Biochemist: The target is tRNA 2-thiouridine synthesizing protein B from Thalassotalea: MTTLHLIRDSVLINNTITLALTNLAPDDVIVLLDDGCYNVNQDFIKEIQIKVPYTQCFAIEPHMRARSLPTTNLNLISYSDLLDLLFNHNNVITWQ

The starting binder is a nanobody, numbered sequentially along its chain: EVQLVESGGGLVQAGGSLRLSCVASGISLSGDILAWYRQPPGNERDWVATILDDSTQYADSVKGRFTVSRDNAKNTLYLQMNSLEPEDTATYYCWDLLNNIWGQGTLVTVSS

In silico complex, binder last:
Amino acid sequence: MTTLHLIRDSVLINNTITLALTNLAPDDVIVLLDDGCYNVNQDFIKEIQIKVPYTQCFAIEPHMRARSLPTTNLNLISYSDLLDLLFNHNNVITWQ
Amino acid sequence: EVQLVESGGGLVQAGGSLRLSCVASGISLSGDILAWYRQPPGNERDWVATILDDSTQYADSVKGRFTVSRDNAKNTLYLQMNSLEPEDTATYYCWDLLNNIWGQGTLVTVSS
Repeated sequence: MTTLHLIRDSVLINNTITLALTNLAPDDVIVLLDDGCYNVNQDFIKEIQIKVPYTQCFAIEPHMRARSLPTTNLNLISYSDLLDLLFNHNNVITWQ
Repeated sequence: EVQLVESGGGLVQAGGSLRLSCVASGISLSGDILAWYRQPPGNERDWVATILDDSTQYADSVKGRFTVSRDNAKNTLYLQMNSLEPEDTATYYCWDLLNNIWGQGTLVTVSS
């Protein structure tokens, strides 16, 4: 069973993304959204990519652009793409 | 206390229309992932529609007949149901996916 992990908070606010990492299985998918997008500034993406291929790590493009965050080394997805991920995953966990 | 409250259900003849409302209190629906589900009598809940910002998805059985929308100023999710069929008879629930909160449901009965 693959899990879709939604990360809504920055590691600067709380440790929920760190907890998500300990629960991250190799076939799981991560999506950064809301203030979770700020995690790209903490070298956090490198830590995720040790556990899963970077092709399974995403961020919501409108949320990244609203925060003026860099888009390199990160797979950006639209709202429509996120709805497709939600539709195709039976187990979804929101970390906040 | 956080609540979702559905309303607008009732009895309608086949071919008719209804608009369901889901009002949130204690949380903001802005930026959230919101869905409608329905539970026909004696059956499991079936997905109907999902909305995130301006993006929507619909079950094949309701495409072209149902429209999901929201009014962030009123903190309300809507489901416009047109061309209703007896198979649409169910209790309709709204769901806030990010907060994992369900409403208590509103009954829609479509008579032939």

Where do they meet?

Structural biologist: Mostly along a helical stretch of the target. The binder's CDR2 covers target Tyr79, Ser80, Leu82, Leu83 and Asp84. Binder Ile33 and Leu97 rest on target Leu86, framework Trp47 meets target Phe87, and CDR3 reaches target Arg8 in a loop. All the structures and binding effects here are computed, not measured.

Biochemist: What does L98S do in the first trial?

Structural biologist: It ranks far lower than the start. Binder Leu98, in CDR3, lies against target Arg8, and with serine there is no reliable pose. A small polar side chain probably cannot replace that nonpolar surface.

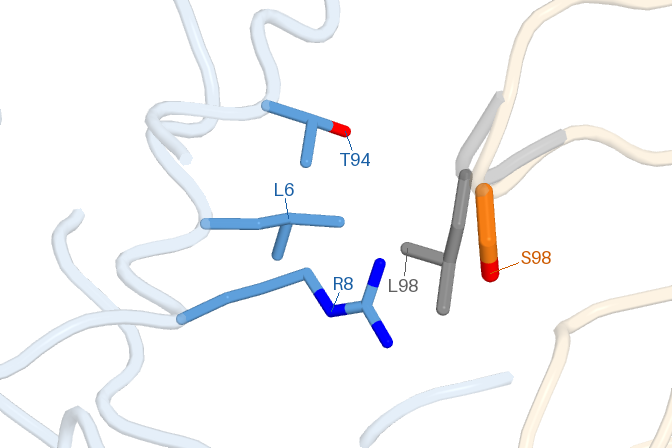
L98S overlaid on the earlier pose near target Leu6, Arg8 and Thr94, with the old side chain gray, the new one orange and target residues blue. Each close-up shows one of several predicted models, with close polar atoms joined by dashes; a bond that most other predictions lack is treated as absent in the text.

Biochemist: And L52G, in CDR2?

Structural biologist: That is predicted to diminish binding sharply. Binder Leu52 nestles against target Tyr79, Leu82 and Leu83, whereas the glycine variant has no dependable placement. Removing the side chain presumably leaves this hydrophobic patch uncovered.

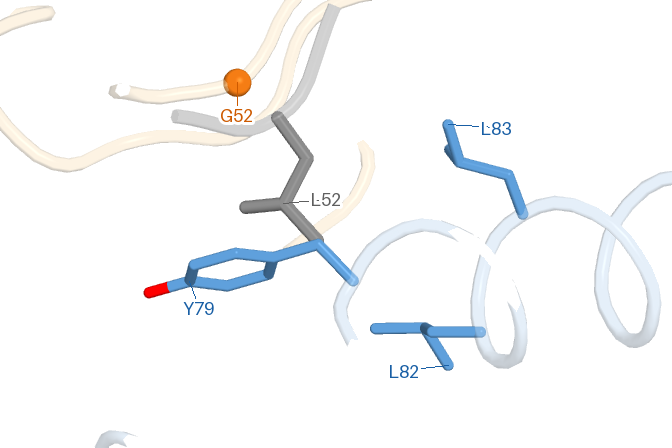
L52G beside target Tyr79, Leu82 and Leu83.

Biochemist: How about L52F?

Structural biologist: It also ranks far below the start, with its docking uncertain. Phenylalanine is hydrophobic too, so I infer that shape matters: a broad, rigid ring may not fit where leucine does.

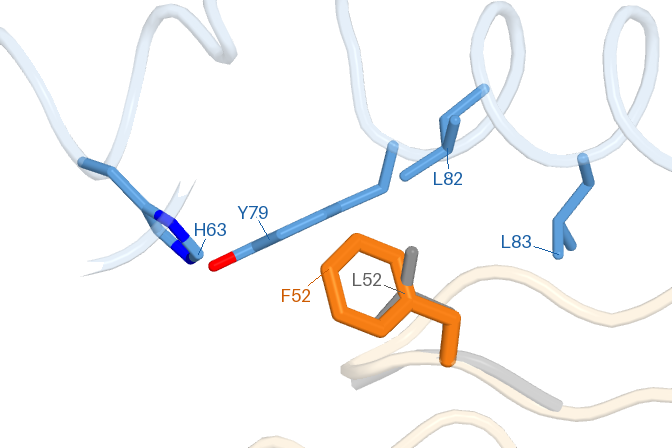
L52F overlaid on the earlier pose near target His63, Tyr79, Leu82 and Leu83.

Biochemist: What happens with L98I?

Structural biologist: Predicted binding diminishes greatly, and no convincing pose preserves the contact with target Arg8. Isoleucine is leucine's size but branches closer to the backbone, which may shorten its reach or strain the loop.

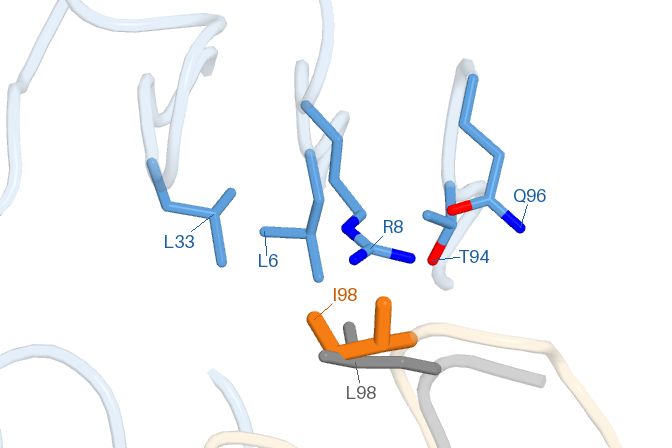
L98I with target Leu6, Arg8, Leu33, Thr94 and Gln96.

Biochemist: And L98F?

Structural biologist: It ranks higher and becomes the incumbent, the design that further changes build on. Binder Phe98 keeps the contact with target Arg8 and extends to Leu6, Leu33 and Thr94 on the target's strands, while its backbone hydrogen-bonds to target Gln96. The ring seems to fill a largely nonpolar recess that leucine only borders.

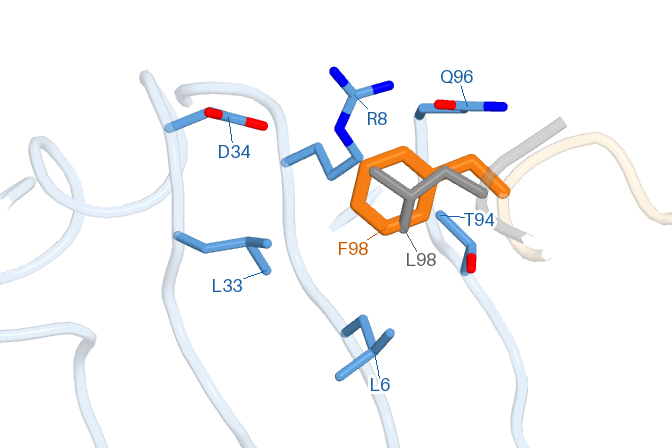
L98F among target Leu6, Arg8, Leu33, Asp34, Thr94 and Gln96.

Biochemist: What about I33Y together with F98I?

Structural biologist: The pair ranks far below the incumbent. It replaces binder Ile33, the CDR1 contact with target Leu86, as well as the Phe98 ring, and no trustworthy pose results. Isoleucine at 98 already fares poorly alone, so we cannot judge the tyrosine separately.

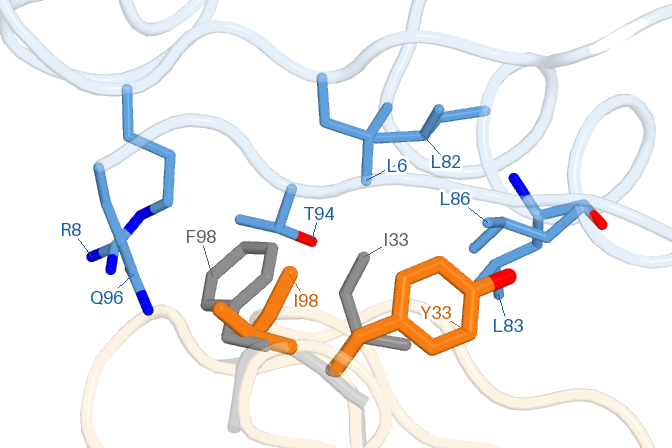
I33Y and F98I overlaid on the earlier pose near target Leu6, Arg8, Leu83, Leu86 and Thr94.

Biochemist: How does D32L, in CDR1, fare?

Structural biologist: It is predicted to boost binding greatly and is carried forward. Binder Asp32 makes no persistent target contact, and Leu32 only grazes target Arg8, though binder Asn99 gains a hydrogen bond to target Gln96. That seems too little to explain such a gain. Perhaps leucine settles the neighbouring loops, or spares the cost of partly burying a charge.

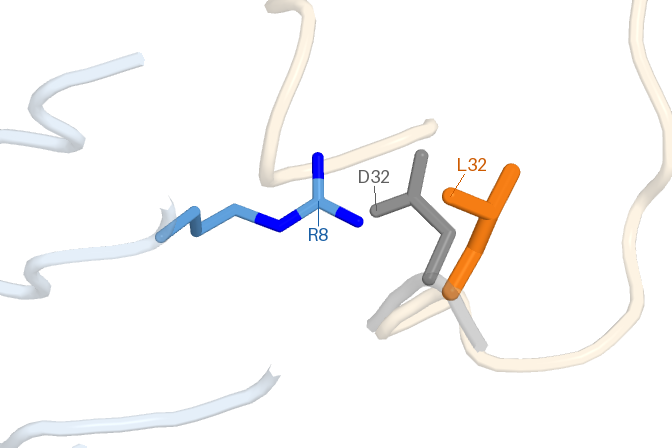
D32L near target Arg8.

Biochemist: And Q57F with F98W?

Structural biologist: Together they rank far lower, with no clear docking arrangement. Binder Gln57 lies on target Leu83 and hydrogen-bonds to Asp84, a bond a phenylalanine side chain cannot make. Tryptophan may also be too large for the recess around Phe98. Either change, or both, could be responsible.

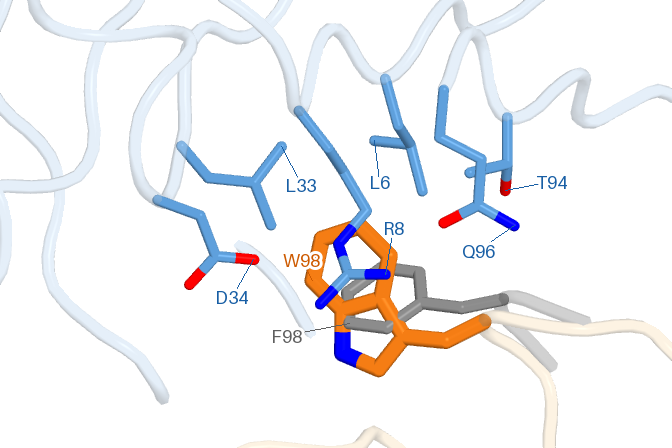
F98W overlaid on the earlier pose near target Leu6, Arg8, Leu33, Thr94 and Gln96.

Biochemist: What does S30D do?

Structural biologist: It ranks about level, so the incumbent stays. Neither serine nor aspartate at this CDR1 position touches the target consistently, which probably explains why the added charge matters so little.

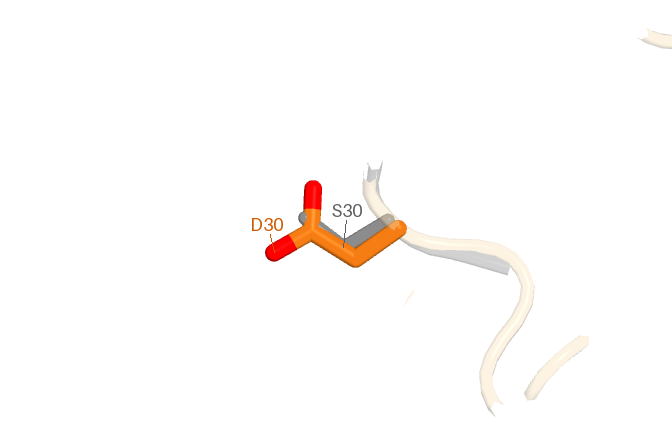
S30D, with no target residue close enough to be drawn.

Biochemist: What if we take F98L, restoring the original residue?

Structural biologist: That is predicted to diminish binding. Binder Leu98 still touches target Arg8 but gives up the packing on Leu6, Leu33 and Thr94, and its backbone bonds to Thr94 instead of Gln96. The ring appears to matter even with Leu32 present.

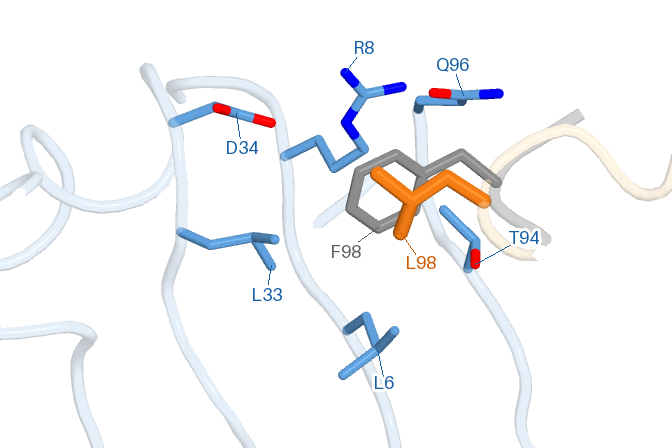
F98L among target Leu6, Arg8, Leu33, Thr94 and Gln96.

Biochemist: How about D53E and S55V together, in CDR2?

Structural biologist: The pair ranks higher and becomes the incumbent. Binder Glu53 rests on target Tyr79 as the aspartate does. Val55 touches target Tyr79, Ser80 and Leu83, where serine reaches only Tyr79 in the preceding design, although binder Leu52 loses target Leu82. Valine's methyl groups plausibly suit this nonpolar helix face, but neither change is tried alone, so neither can take the credit.

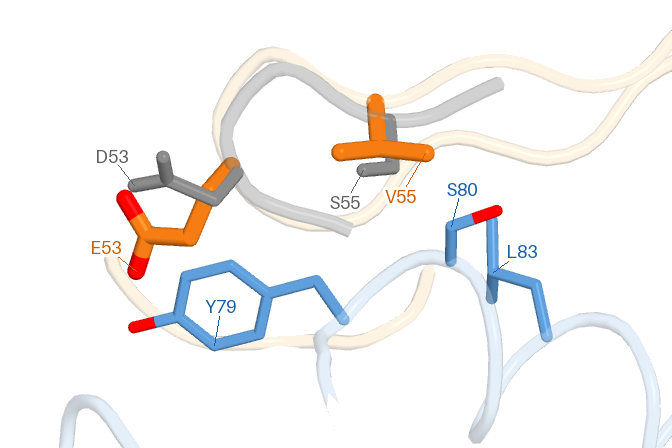
D53E and S55V beside target Tyr79, Ser80 and Leu83.

Biochemist: And F98M?

Structural biologist: Methionine ranks lower. Like leucine, it packs only against target Arg8 and shifts its backbone hydrogen bond from Gln96 to Thr94. Binder Leu52 regains target Leu82, evidently without compensating. A flexible chain seems a poor substitute for a flat ring here.

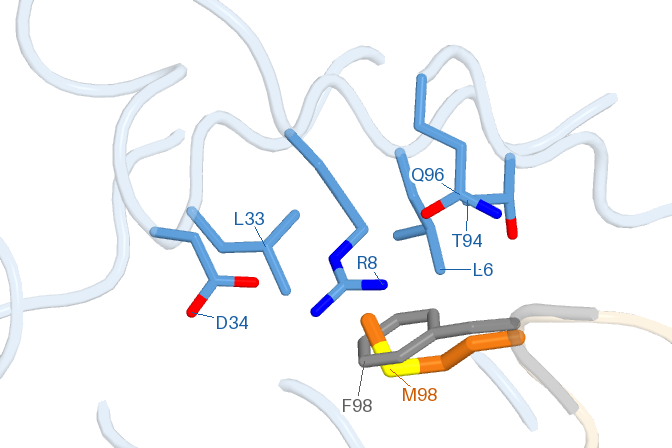
F98M among target Leu6, Arg8, Leu33, Thr94 and Gln96.

Biochemist: What about F98H?

Structural biologist: It is predicted to diminish binding substantially. Binder His98 retains target Arg8, Thr94 and the backbone bond to Gln96, but misses Leu6 and Leu33. Elsewhere, binder Ile33 and Leu52 pick up target Leu82, while binder Thr50 loses its contact with Leu83. The smaller, polar ring probably suits the leucine-lined recess badly.

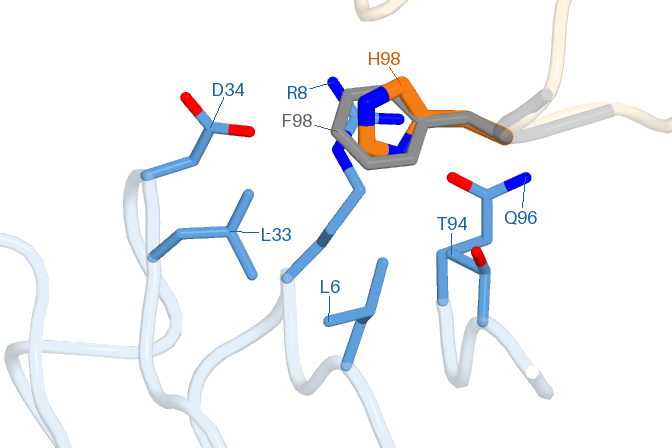
F98H among target Leu6, Arg8, Leu33, Thr94 and Gln96.

Biochemist: What comes of L52I?

Structural biologist: Predicted binding is essentially unchanged, and we keep leucine. Binder Ile52 covers target Tyr79 and Leu83 just as Leu52 does, though binder Val55 slips off Leu83. Taken with glycine and phenylalanine, this suggests the position needs a medium aliphatic side chain, with either branching.

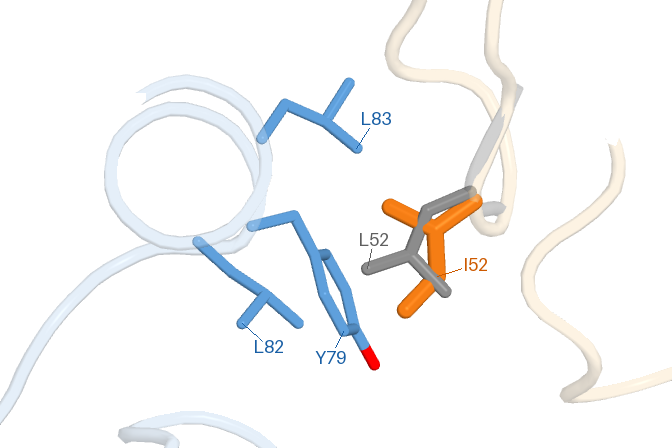
L52I beside target Tyr79, Leu82 and Leu83.

Biochemist: And V55L?

Structural biologist: It ranks much lower. Binder Val55 fits against target Tyr79, Ser80 and Leu83, but the leucine variant cannot be placed with confidence. The longer side chain may crowd the helix.

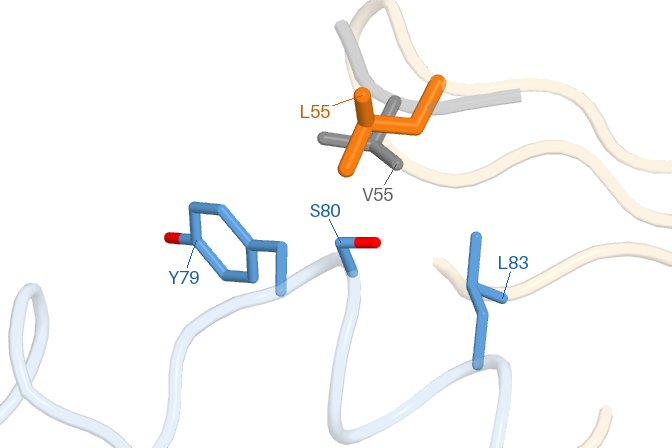
V55L beside target Tyr79, Ser80 and Leu83.

Biochemist: How does E53F do?

Structural biologist: A steep drop in binding is predicted. Binder Phe53 lies against target Tyr79 just as Glu53 does, so the contacts don't explain it. Since aspartate and glutamate both appear in incumbents, the position may prefer an acidic or simply polar residue.

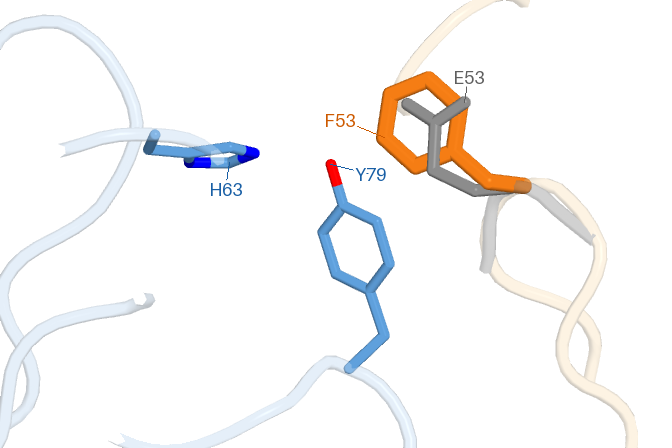
E53F near target His63 and Tyr79.

Biochemist: And F98Q?

Structural biologist: Glutamine ranks far below the incumbent. All of binder Phe98's packing disappears, along with its bond to target Gln96, leaving a backbone hydrogen bond to Thr94. A polar amide presumably offers little to target Leu6 and Leu33.

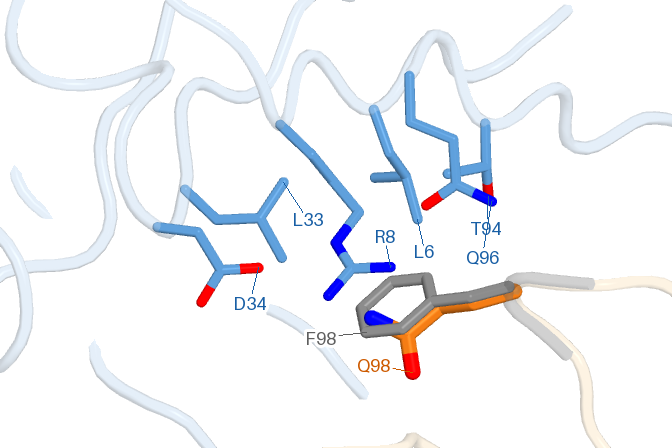
F98Q among target Leu6, Arg8, Leu33, Thr94 and Gln96.

Biochemist: Which design comes out best overall?

Structural biologist: The one carrying D32L, D53E, S55V and L98F, which ranks far higher than the start and has a confidently predicted interface: EVQLVESGGGLVQAGGSLRLSCVASGISLSGLILAWYRQPPGNERDWVATILEDVTQYADSVKGRFTVSRDNAKNTLYLQMNSLEPEDTATYYCWDLFNNIWGQGTLVTVSS

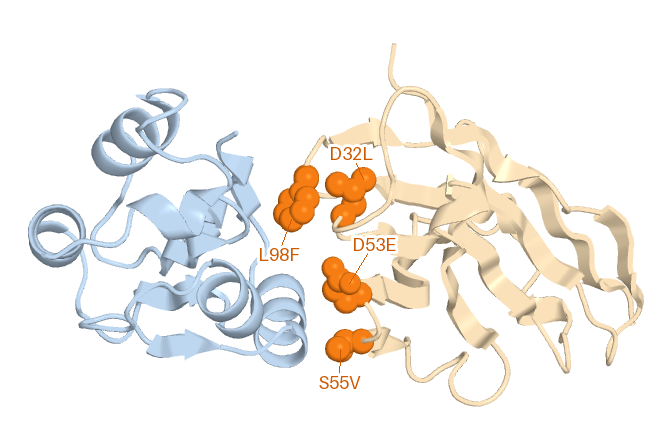
The final complex, with the target pale blue, the binder pale orange and the side chains that differ from the start as orange spheres.

Biochemist: So what does this target want from a binder?

Structural biologist: The predictions favor closely fitted hydrophobic side chains on two patches. For the recess formed by target Leu6, Arg8, Leu33 and Thr94, they favor phenylalanine at binder position 98, with its backbone and Asn99 hydrogen-bonding to target Gln96. Leucine is preferred to aspartate at binder position 32, although it makes little direct contact.

On the helical patch around target Tyr79 and Leu83, they favor leucine or isoleucine at binder position 52, and Glu53 paired with compact Val55. Binder Thr50 and Gln57 also cover target Leu83, with Gln57 bonding to Asp84, while binder Ile33 and Leu97 meet target Leu86 and Trp47 meets Phe87. Those supporting residues are never varied alone, so their preferences remain open.

The predictions argue against polar or aliphatic replacements for binder Phe98, glycine or phenylalanine at 52, phenylalanine at 53 and leucine at 55. Extra hydrophobic bulk appears to help only where the target has room for it.